# A nanobody against a DUF559 domain

A glutamate projected from a helix of the target, a DUF559 domain-containing protein from Flavobacteriaceae, and the starting nanobody's CDR2 loop curled around it. The structures and binding effects described here, however reasonable they look, were computed and not measured.

Target sequence: MRNHHILPYSPAARDLSRRLRKNPTKAEIKFWNLVKSSDLNIVLRRQMPILDYVVDFYIKEVGLAIEIDGKYHDHQFLEDATRQGRIEKLGVRFMRFSNDDVLNQPFKVLDDLKCRIDELRAT

Starting nanobody: QVQLVESGGGLVQVGGSLRLSCVVSGSVSFLGDIGWYRQAPGKRREMVADILFAGNTIYAGSVKGRFTISRDNAKKTSYLQMNNVKPEDTGVYYCRLLSTGSYWGQGTQVTVSS

Computed backbone of the complex, before any changes:
Amino acid sequence: MRNHHILPYSPAARDLSRRLRKNPTKAEIKFWNLVKSSDLNIVLRRQMPILDYVVDFYIKEVGLAIEIDGKYHDHQFLEDATRQGRIEKLGVRFMRFSNDDVLNQPFKVLDDLKCRIDELRAT
Amino acid sequence: QVQLVESGGGLVQVGGSLRLSCVVSGSVSFLGDIGWYRQAPGKRREMVADILFAGNTIYAGSVKGRFTISRDNAKKTSYLQMNNVKPEDTGVYYCRLLSTGSYWGQGTQVTVSS
């Protein structure tokens, strides 16, 4: 059985990804540390380039892109509906958390994420 | 204020069909996944079907081939077409929008009678 291919991305998205990794937001740092210290049995990728875009986090095991709302510089350059539709056609799903929830309600965020991973694995 | 309202529930005979609707209103992005979940008495709420903004779908194994989820993004509405219903399909059906956070409807009762 053929494994999933690496998601395609442009050189521009790769370059943007590298810049964004150097300048994470406070919420992105907190989310990263929260998930890395958890026992979710997944590999979390930061600033994942996909097509001409970058998503904040990506979990390959379930094809899940995660966006932390409030990251204004990267998302200002893209049409939200077009971007999401194109990425979803590759089999990628989206989940969004607010900056406030990540910073102030981290265990709720982790619970919600765990529940979504479990749902996606059961299918 | 975000509101999800399910409708179309009711009594249906075994082998019959029913169409549920979920209308989303309020100040929320409709780019998120929409899911239909159900809860039978004494059981946990379980995912039945899920649909992405682009139209990709996932179904629980127990409903594959019998249920069809769809969405009309212009109307901010999702539909669950339930065909060939079985007694085990009885329960309260909830829709959920996965936007920034999860938003849930109040549910609509589906009762499958013999």

The glutamate was the target's Glu88, and nearby the target's Arg93 and Arg116 faced the binder's Asp50. Residues are numbered sequentially along each chain, without an antibody numbering scheme. Every swap was made in the binder, and each candidate was built from and compared with the running best.

## The helical face and the arginines

The first candidate changed leucine 31 to alanine and isoleucine 58 to methionine. Leu31 lay against the target's Asp80 and Ala81, and Ile58 against its Arg93 and Thr123. The candidate was predicted to bind more loosely. Met58 reached the target's Leu120, but Ala31 no longer touched Asp80. Lost packing may have outweighed the gain, though neither swap was tested alone.

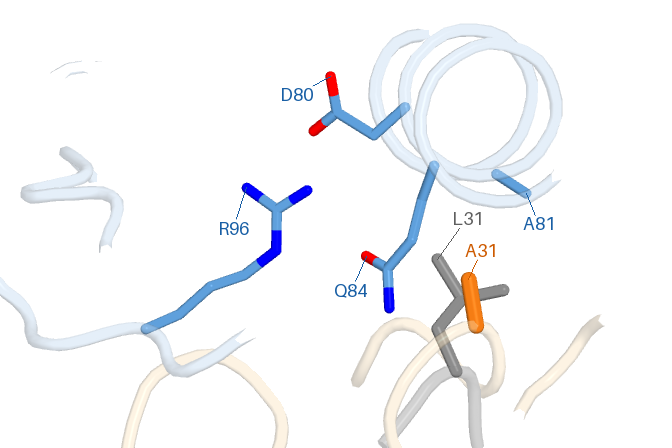
Leucine 31 to alanine near the target's Asp80, Ala81 and Gln84, with the old side chain gray, the new one orange and target residues blue. The close-ups each come from a single predicted structure, whose polar contacts are dashed; the text goes by what most predictions agree on, which may be fewer bonds.

Next came aspartate 50 to serine with serine 99 to leucine. Asp50 formed salt bridges with the target's Arg93 and Arg116, while Ser99 only grazed its Arg96. With these swaps, predicted binding went down. Leu99 remained peripheral, and Ser50 offered just a hydrogen bond to Arg93, so the missing negative charge was the likelier cause.

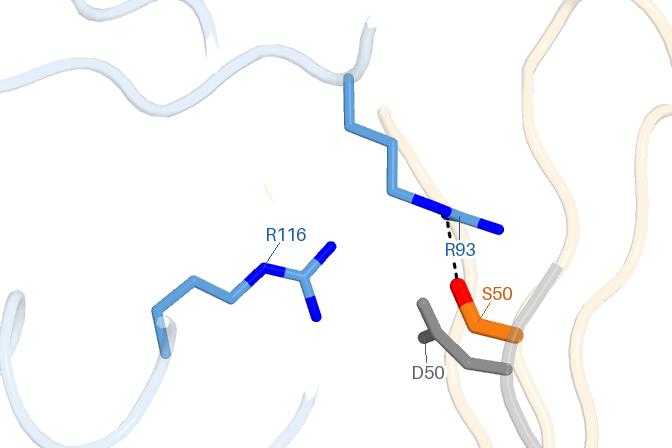
Aspartate 50 to serine, with the target's Arg93 and Arg116.

Alanine 54 to histidine altered a residue that rested on the target's Glu88 and hydrogen-bonded to it through the backbone. The modelled grip loosened sharply. No reliable binding arrangement emerged, perhaps because a ring could not fit so close to the helix.

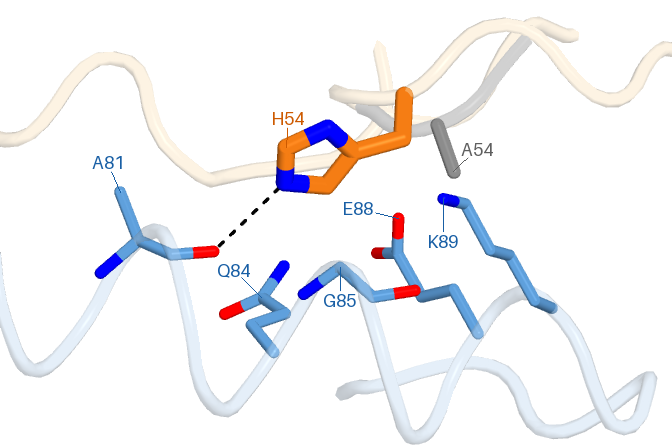
Alanine 54 to histidine, with the target's Gly85, Glu88 and Lys89.

Another candidate combined aspartate 33 to leucine with alanine 54 to aspartate. Asp33 paired with the target's Arg116 but, like Ala54, sat near its Glu88. This was likely a far poorer binder than the running best, and it could not be placed with confidence. Removing a salt bridge or setting a new carboxylate beside Glu88 could each have contributed.

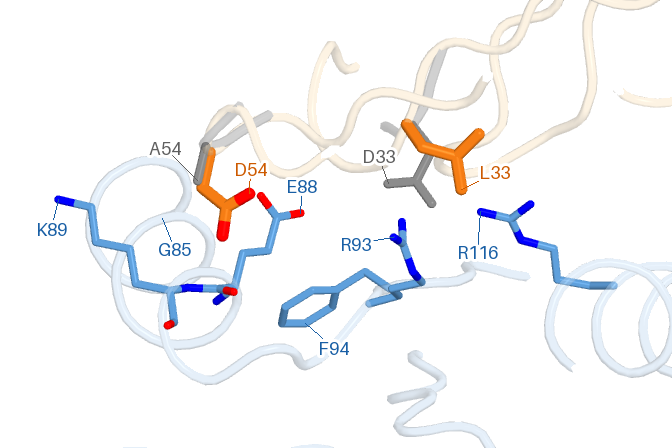
Aspartate 33 to leucine and alanine 54 to aspartate, laid onto the earlier design's pose, with the target's Glu88, Arg93 and Arg116.

## CDR3 and the target's strands

Leucine 98 to histidine replaced a side chain lying against the target's Met95 and Arg116. The running best was predicted to be roughly matched, and it stayed. His98 kept only the Arg116 contact, but the binder's Gly101 gained a backbone hydrogen bond with the target's Arg96, which may have compensated.

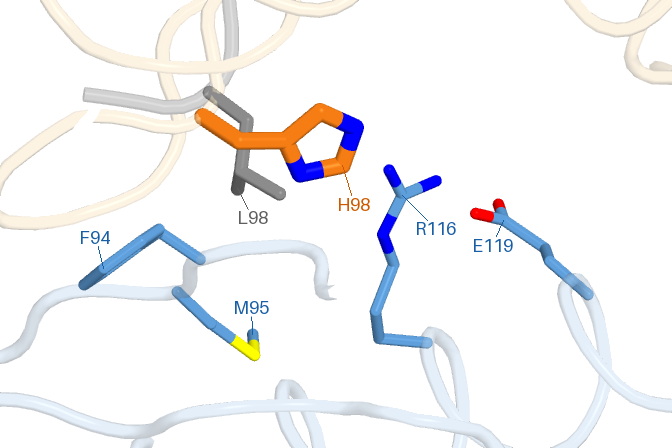
Leucine 98 to histidine, with the target's Met95 and Arg116.

Threonine 100 to histidine concerned a residue touching the target's Phe97 and Ser98. The candidate was predicted to bind more tightly and became the running best. His100 kept those contacts, reached the target's Arg96 and Asp69, and hydrogen-bonded to the latter. Its polar ring apparently covered surface that threonine was too short to reach.

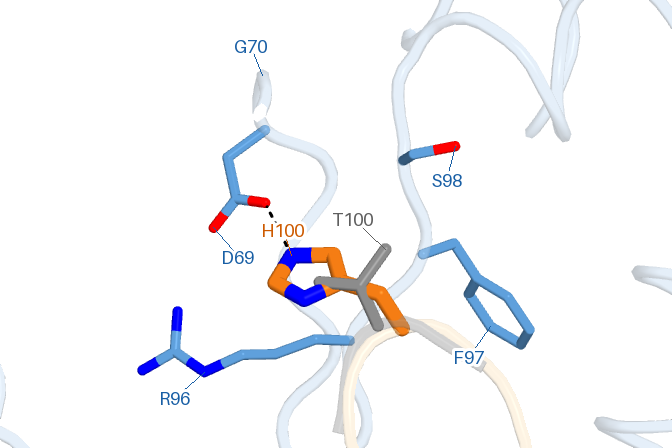
Threonine 100 to histidine, with the target's Asp69, Arg96, Phe97 and Ser98.

## The loops around Glu88

Alanine 54 to lysine put a positive charge on the residue nestled against the target's Glu88. Computed binding dropped steeply, and no dependable complex was found. Since histidine had fared similarly, room probably mattered more here than an opposite charge.

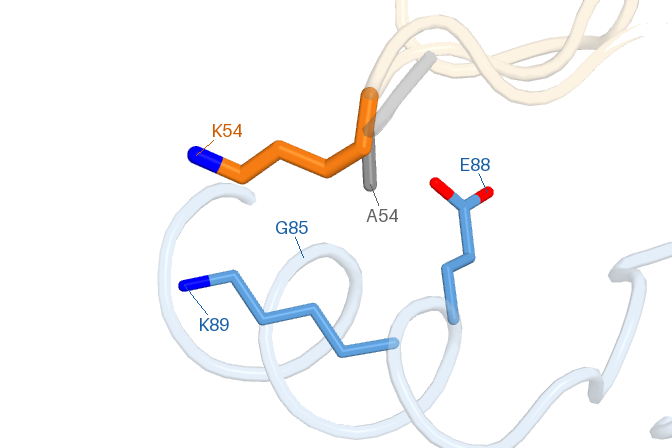
Alanine 54 to lysine, with the target's Gly85, Glu88 and Lys89.

Aspartate 50 to valine was paired with asparagine 56 to glycine. In the running best, Asp50 bridged to the target's Arg116, and Asn56 hydrogen-bonded to the backbone of its Glu88. The predicted grip weakened greatly, leaving the binder's position uncertain. Neither replacement could supply the original polar interaction, but their separate costs were unknown.

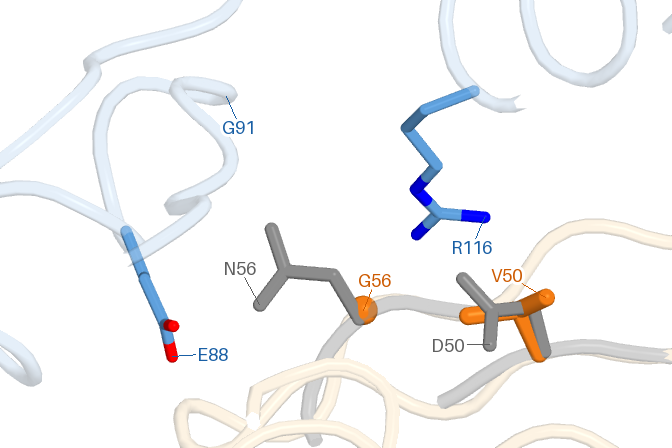
Aspartate 50 to valine and asparagine 56 to glycine, laid onto the earlier design's pose, with the target's Glu88, Gly91 and Arg116.

The next candidate carried aspartate 33 to serine and threonine 57 to alanine. Asp33 lay between the target's attracting Arg116 and repelling Glu88, whereas Thr57 had no steady contact. It was likely a better binder, and both swaps were carried forward. Ser33 hydrogen-bonded to Arg116 without bringing a negative charge near Glu88. That relief was a plausible explanation, although Ala57, still out of contact, might have helped indirectly.

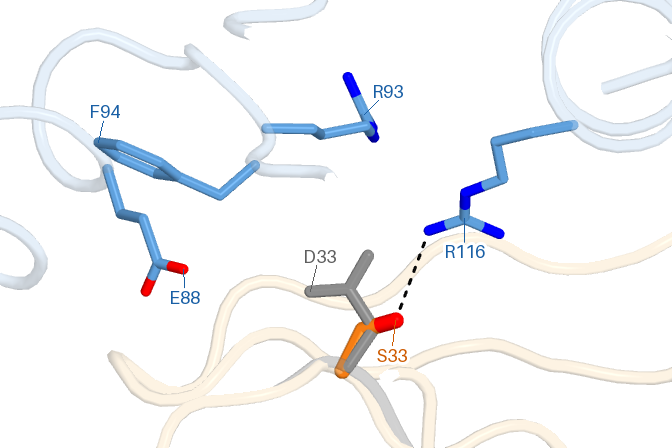
Aspartate 33 to serine, with the target's Glu88, Arg93 and Arg116.

Serine 33 to tyrosine then enlarged this partner of the target's Arg116. The running best was predicted to remain much the better binder, and the candidate had no trustworthy placement. Tyrosine retained a hydroxyl, but its ring was probably too large for the site.

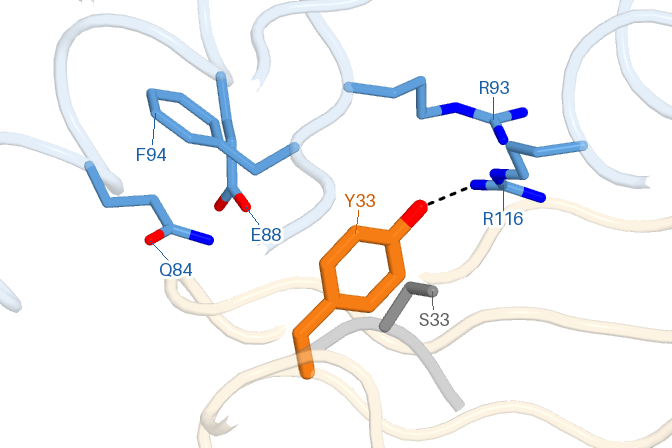
Serine 33 to tyrosine, with the target's Glu88, Arg93 and Arg116.

Phenylalanine 53 to valine came with leucine 98 to isoleucine. Phe53 lay against the target's Phe77 and Ala81, and Leu98 against its Met95 and Arg116. The candidate was predicted to bind far more loosely. Val53 lost Phe77, Ile98 lost Met95, and the binder's Ser33 and Tyr37 lost their hydrogen bonds to the target's Arg116 and Glu119. The branched replacements may have shifted the whole interface, though the effect could not be assigned to either.

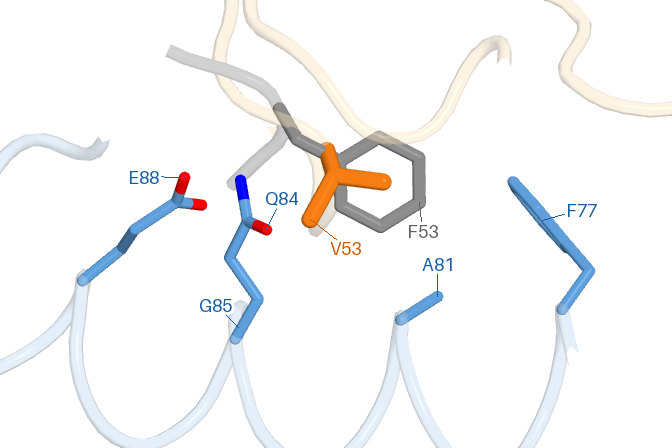
Phenylalanine 53 to valine, with the target's Phe77, Ala81, Gln84 and Glu88.

Serine 29 to tyrosine changed a CDR1 residue touching the target's Tyr72. Predicted binding fell. Tyr29 found no steady partner, the binder's Leu31 met Tyr72 instead, and its His100 lost the target's Ser98. The loop seemed to have rearranged around the added bulk.

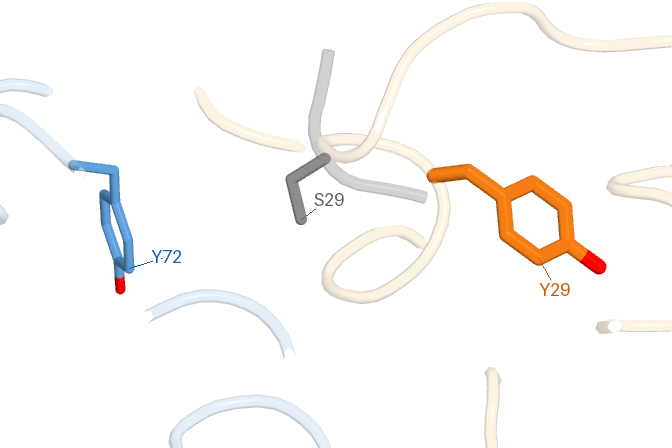
Serine 29 to tyrosine, with the target's Tyr72.

Leucine 52 to serine shortened a side chain lying against the target's Glu88 and Arg93. The modelled grip tightened, making this the running best. Ser52 hydrogen-bonded to Glu88, and the backbone of the binder's Asn56 gained a hydrogen bond to Arg93. A small polar residue probably suited these charged neighbors better than leucine.

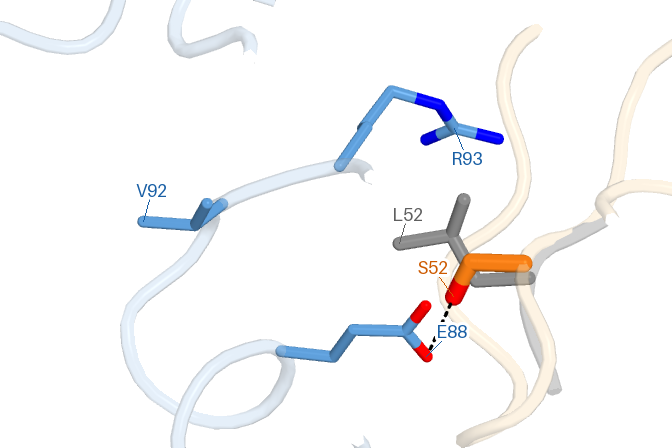
Leucine 52 to serine, with the target's Glu88, Val92 and Arg93.

## The rim and the CDR2 turn

Leucine 31 to arginine accompanied histidine 100 to threonine. Leu31 touched the target's Phe77, Asp80 and Ala81, while His100 hydrogen-bonded to its Asp69. The candidate was likely a poorer binder. Arg31 formed a salt bridge with Asp80 but lost Phe77 and approached the target's positive Arg96, and Thr100 could not reach Asp69. The earlier comparison at position 100 suggested that this reversal explained some of the loss, leaving arginine's own effect unclear.

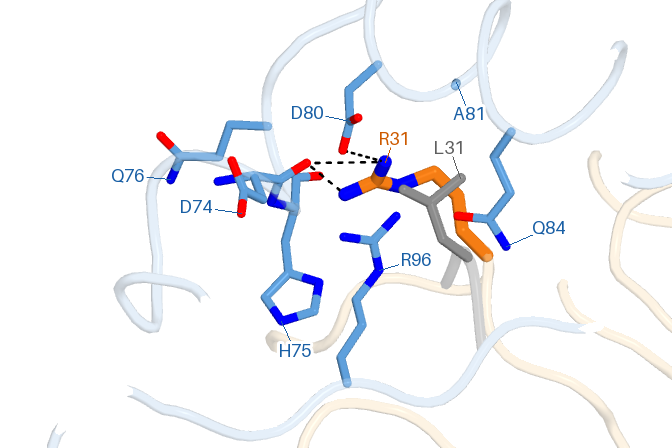
Leucine 31 to arginine, with the target's Asp80, Ala81, Gln84 and Arg96.

Serine 52 to threonine added a methyl group to the residue hydrogen-bonded to the target's Glu88. The running best was expected to be about equalled and was retained. Thr52 rested against the target's Glu88 and Arg93 without that bond, and the binder's Ser33 lost its bond to the target's Arg116. Small size may therefore have mattered more at position 52 than one particular hydrogen bond.

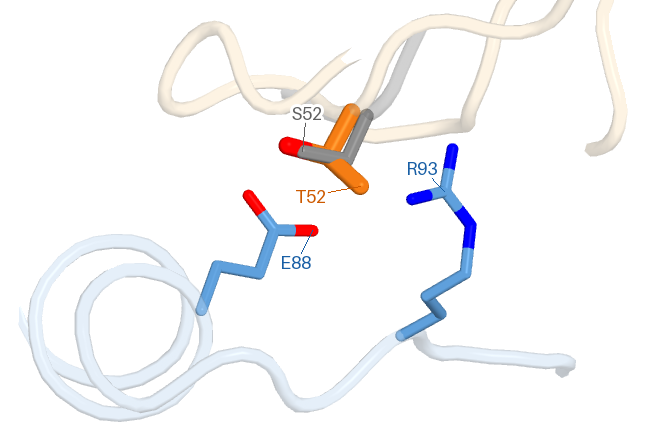
Serine 52 to threonine, with the target's Glu88 and Arg93.

Alanine 54 to proline altered the backbone that hydrogen-bonded to the target's Glu88. The candidate was predicted to bind less tightly. Pro54 fitted against the target's Gly85, Glu88 and Lys89, but proline has no amide hydrogen to donate. Its backbone bond vanished, as did the bond from the binder's Ser52 to Glu88, which probably explained the decline.

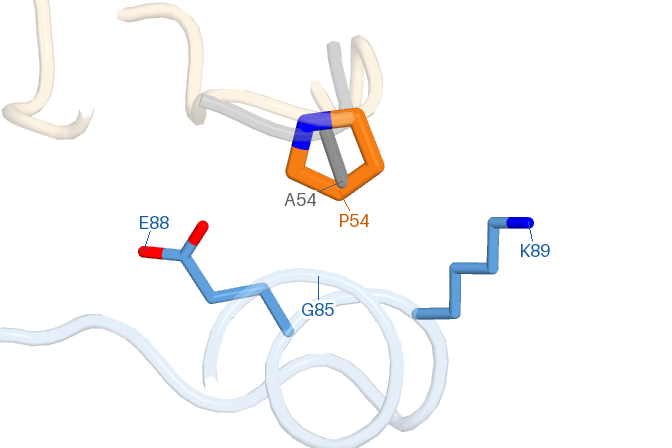
Alanine 54 to proline, with the target's Gly85, Glu88 and Lys89.

Isoleucine 58 to valine trimmed a side chain touching the target's Arg93 and Thr123. Computed binding stayed about level, and the swap was not adopted. Val58 kept the same partners, suggesting that the extra carbon contributed little.

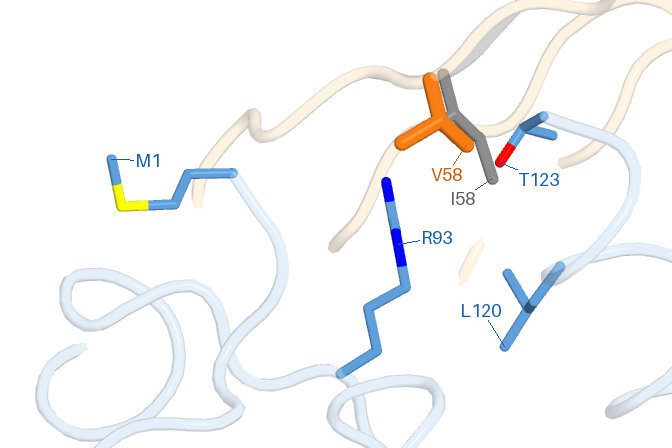
Isoleucine 58 to valine, with the target's Arg93 and Thr123.

Serine 52 to arginine replaced the hydroxyl bonded to the target's Glu88 with a long, charged group. The predicted grip became much looser. Arg52 hydrogen-bonded to the target's backbone at Glu88, Gly91 and Val92, but lay near its positive Arg93. The binder's Asp50 lost its bridge to Arg93, and its Asn56 lost its hydrogen bonds to the target. Bulk and repulsion had apparently disrupted the existing network.

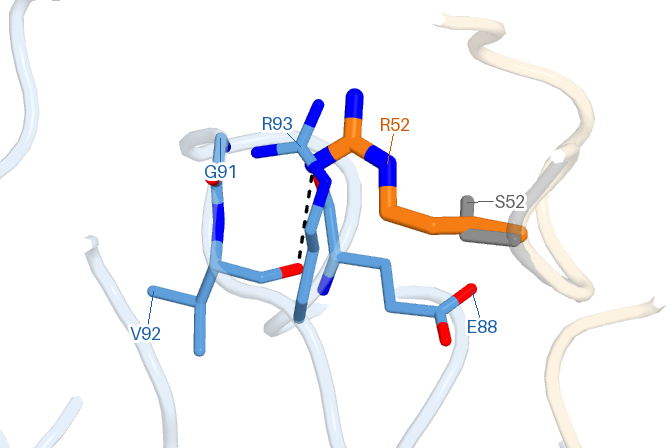
Serine 52 to arginine, with the target's Glu88, Gly91, Val92 and Arg93.

Serine 27 to lysine changed a residue with no steady target contact. The candidate was likely on par with the running best, which stayed. Lys27 touched the target's Tyr72, while the binder's His100 exchanged packing against the target's Asp69 for a hydrogen bond to its Gly70 backbone. These adjustments at the rim seemed to bring no net benefit.

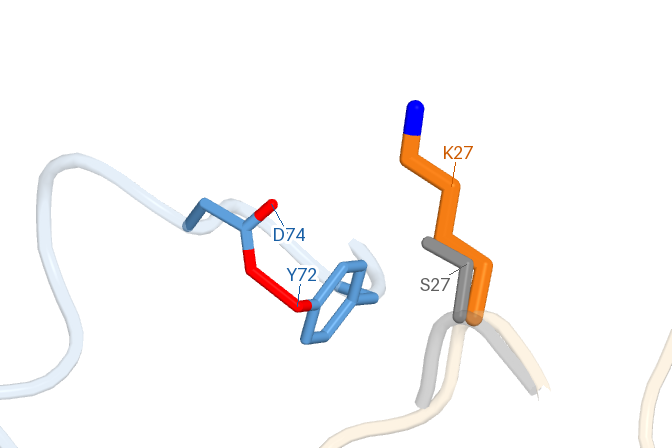
Serine 27 to lysine, with the target's Tyr72 and Asp74.

## What the target favored

The best design carried aspartate 33 to serine, leucine 52 to serine, threonine 57 to alanine and threonine 100 to histidine. It was predicted to bind far better than the start, with a confidently modelled interface.

Final nanobody: QVQLVESGGGLVQVGGSLRLSCVVSGSVSFLGSIGWYRQAPGKRREMVADISFAGNAIYAGSVKGRFTISRDNAKKTSYLQMNNVKPEDTGVYYCRLLSHGSYWGQGTQVTVSS

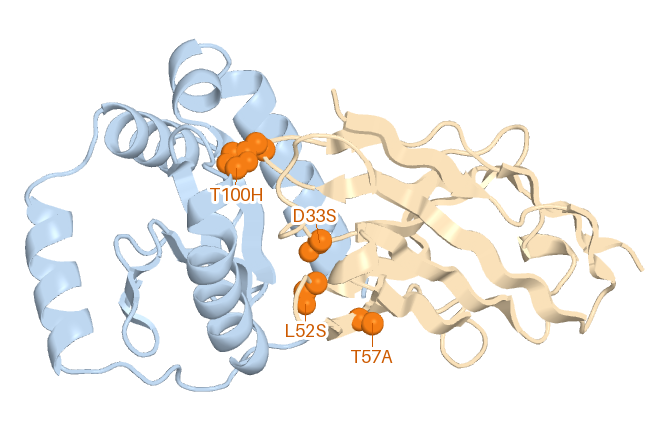
The final complex, with the target pale blue, the binder pale orange and side chains differing from the start as orange spheres.

The predictions favored a compact CDR2 around the target's Glu88: serine or threonine at binder position 52, alanine with its free backbone amide at 54, and asparagine retained at 56. Facing the target's Arg93 and Arg116, they favored aspartate at binder position 50 and a small, neutral hydrogen-bonding residue at 33. Histidine at binder position 100 extended the interface to the target's Asp69.

The binder's Leu31 and Phe53 covered the helical face near the target's Ala81, and its Tyr37 and Arg96 held the target's Glu119, although none was tested by a swap of its own. Binder positions 27, 58 and 98 tolerated some change. The predictions argued against bulky side chains at 29, 33, 52 and 54, against proline at 54, and against new contacts that came at the expense of the network around the target's Glu88 and Arg93.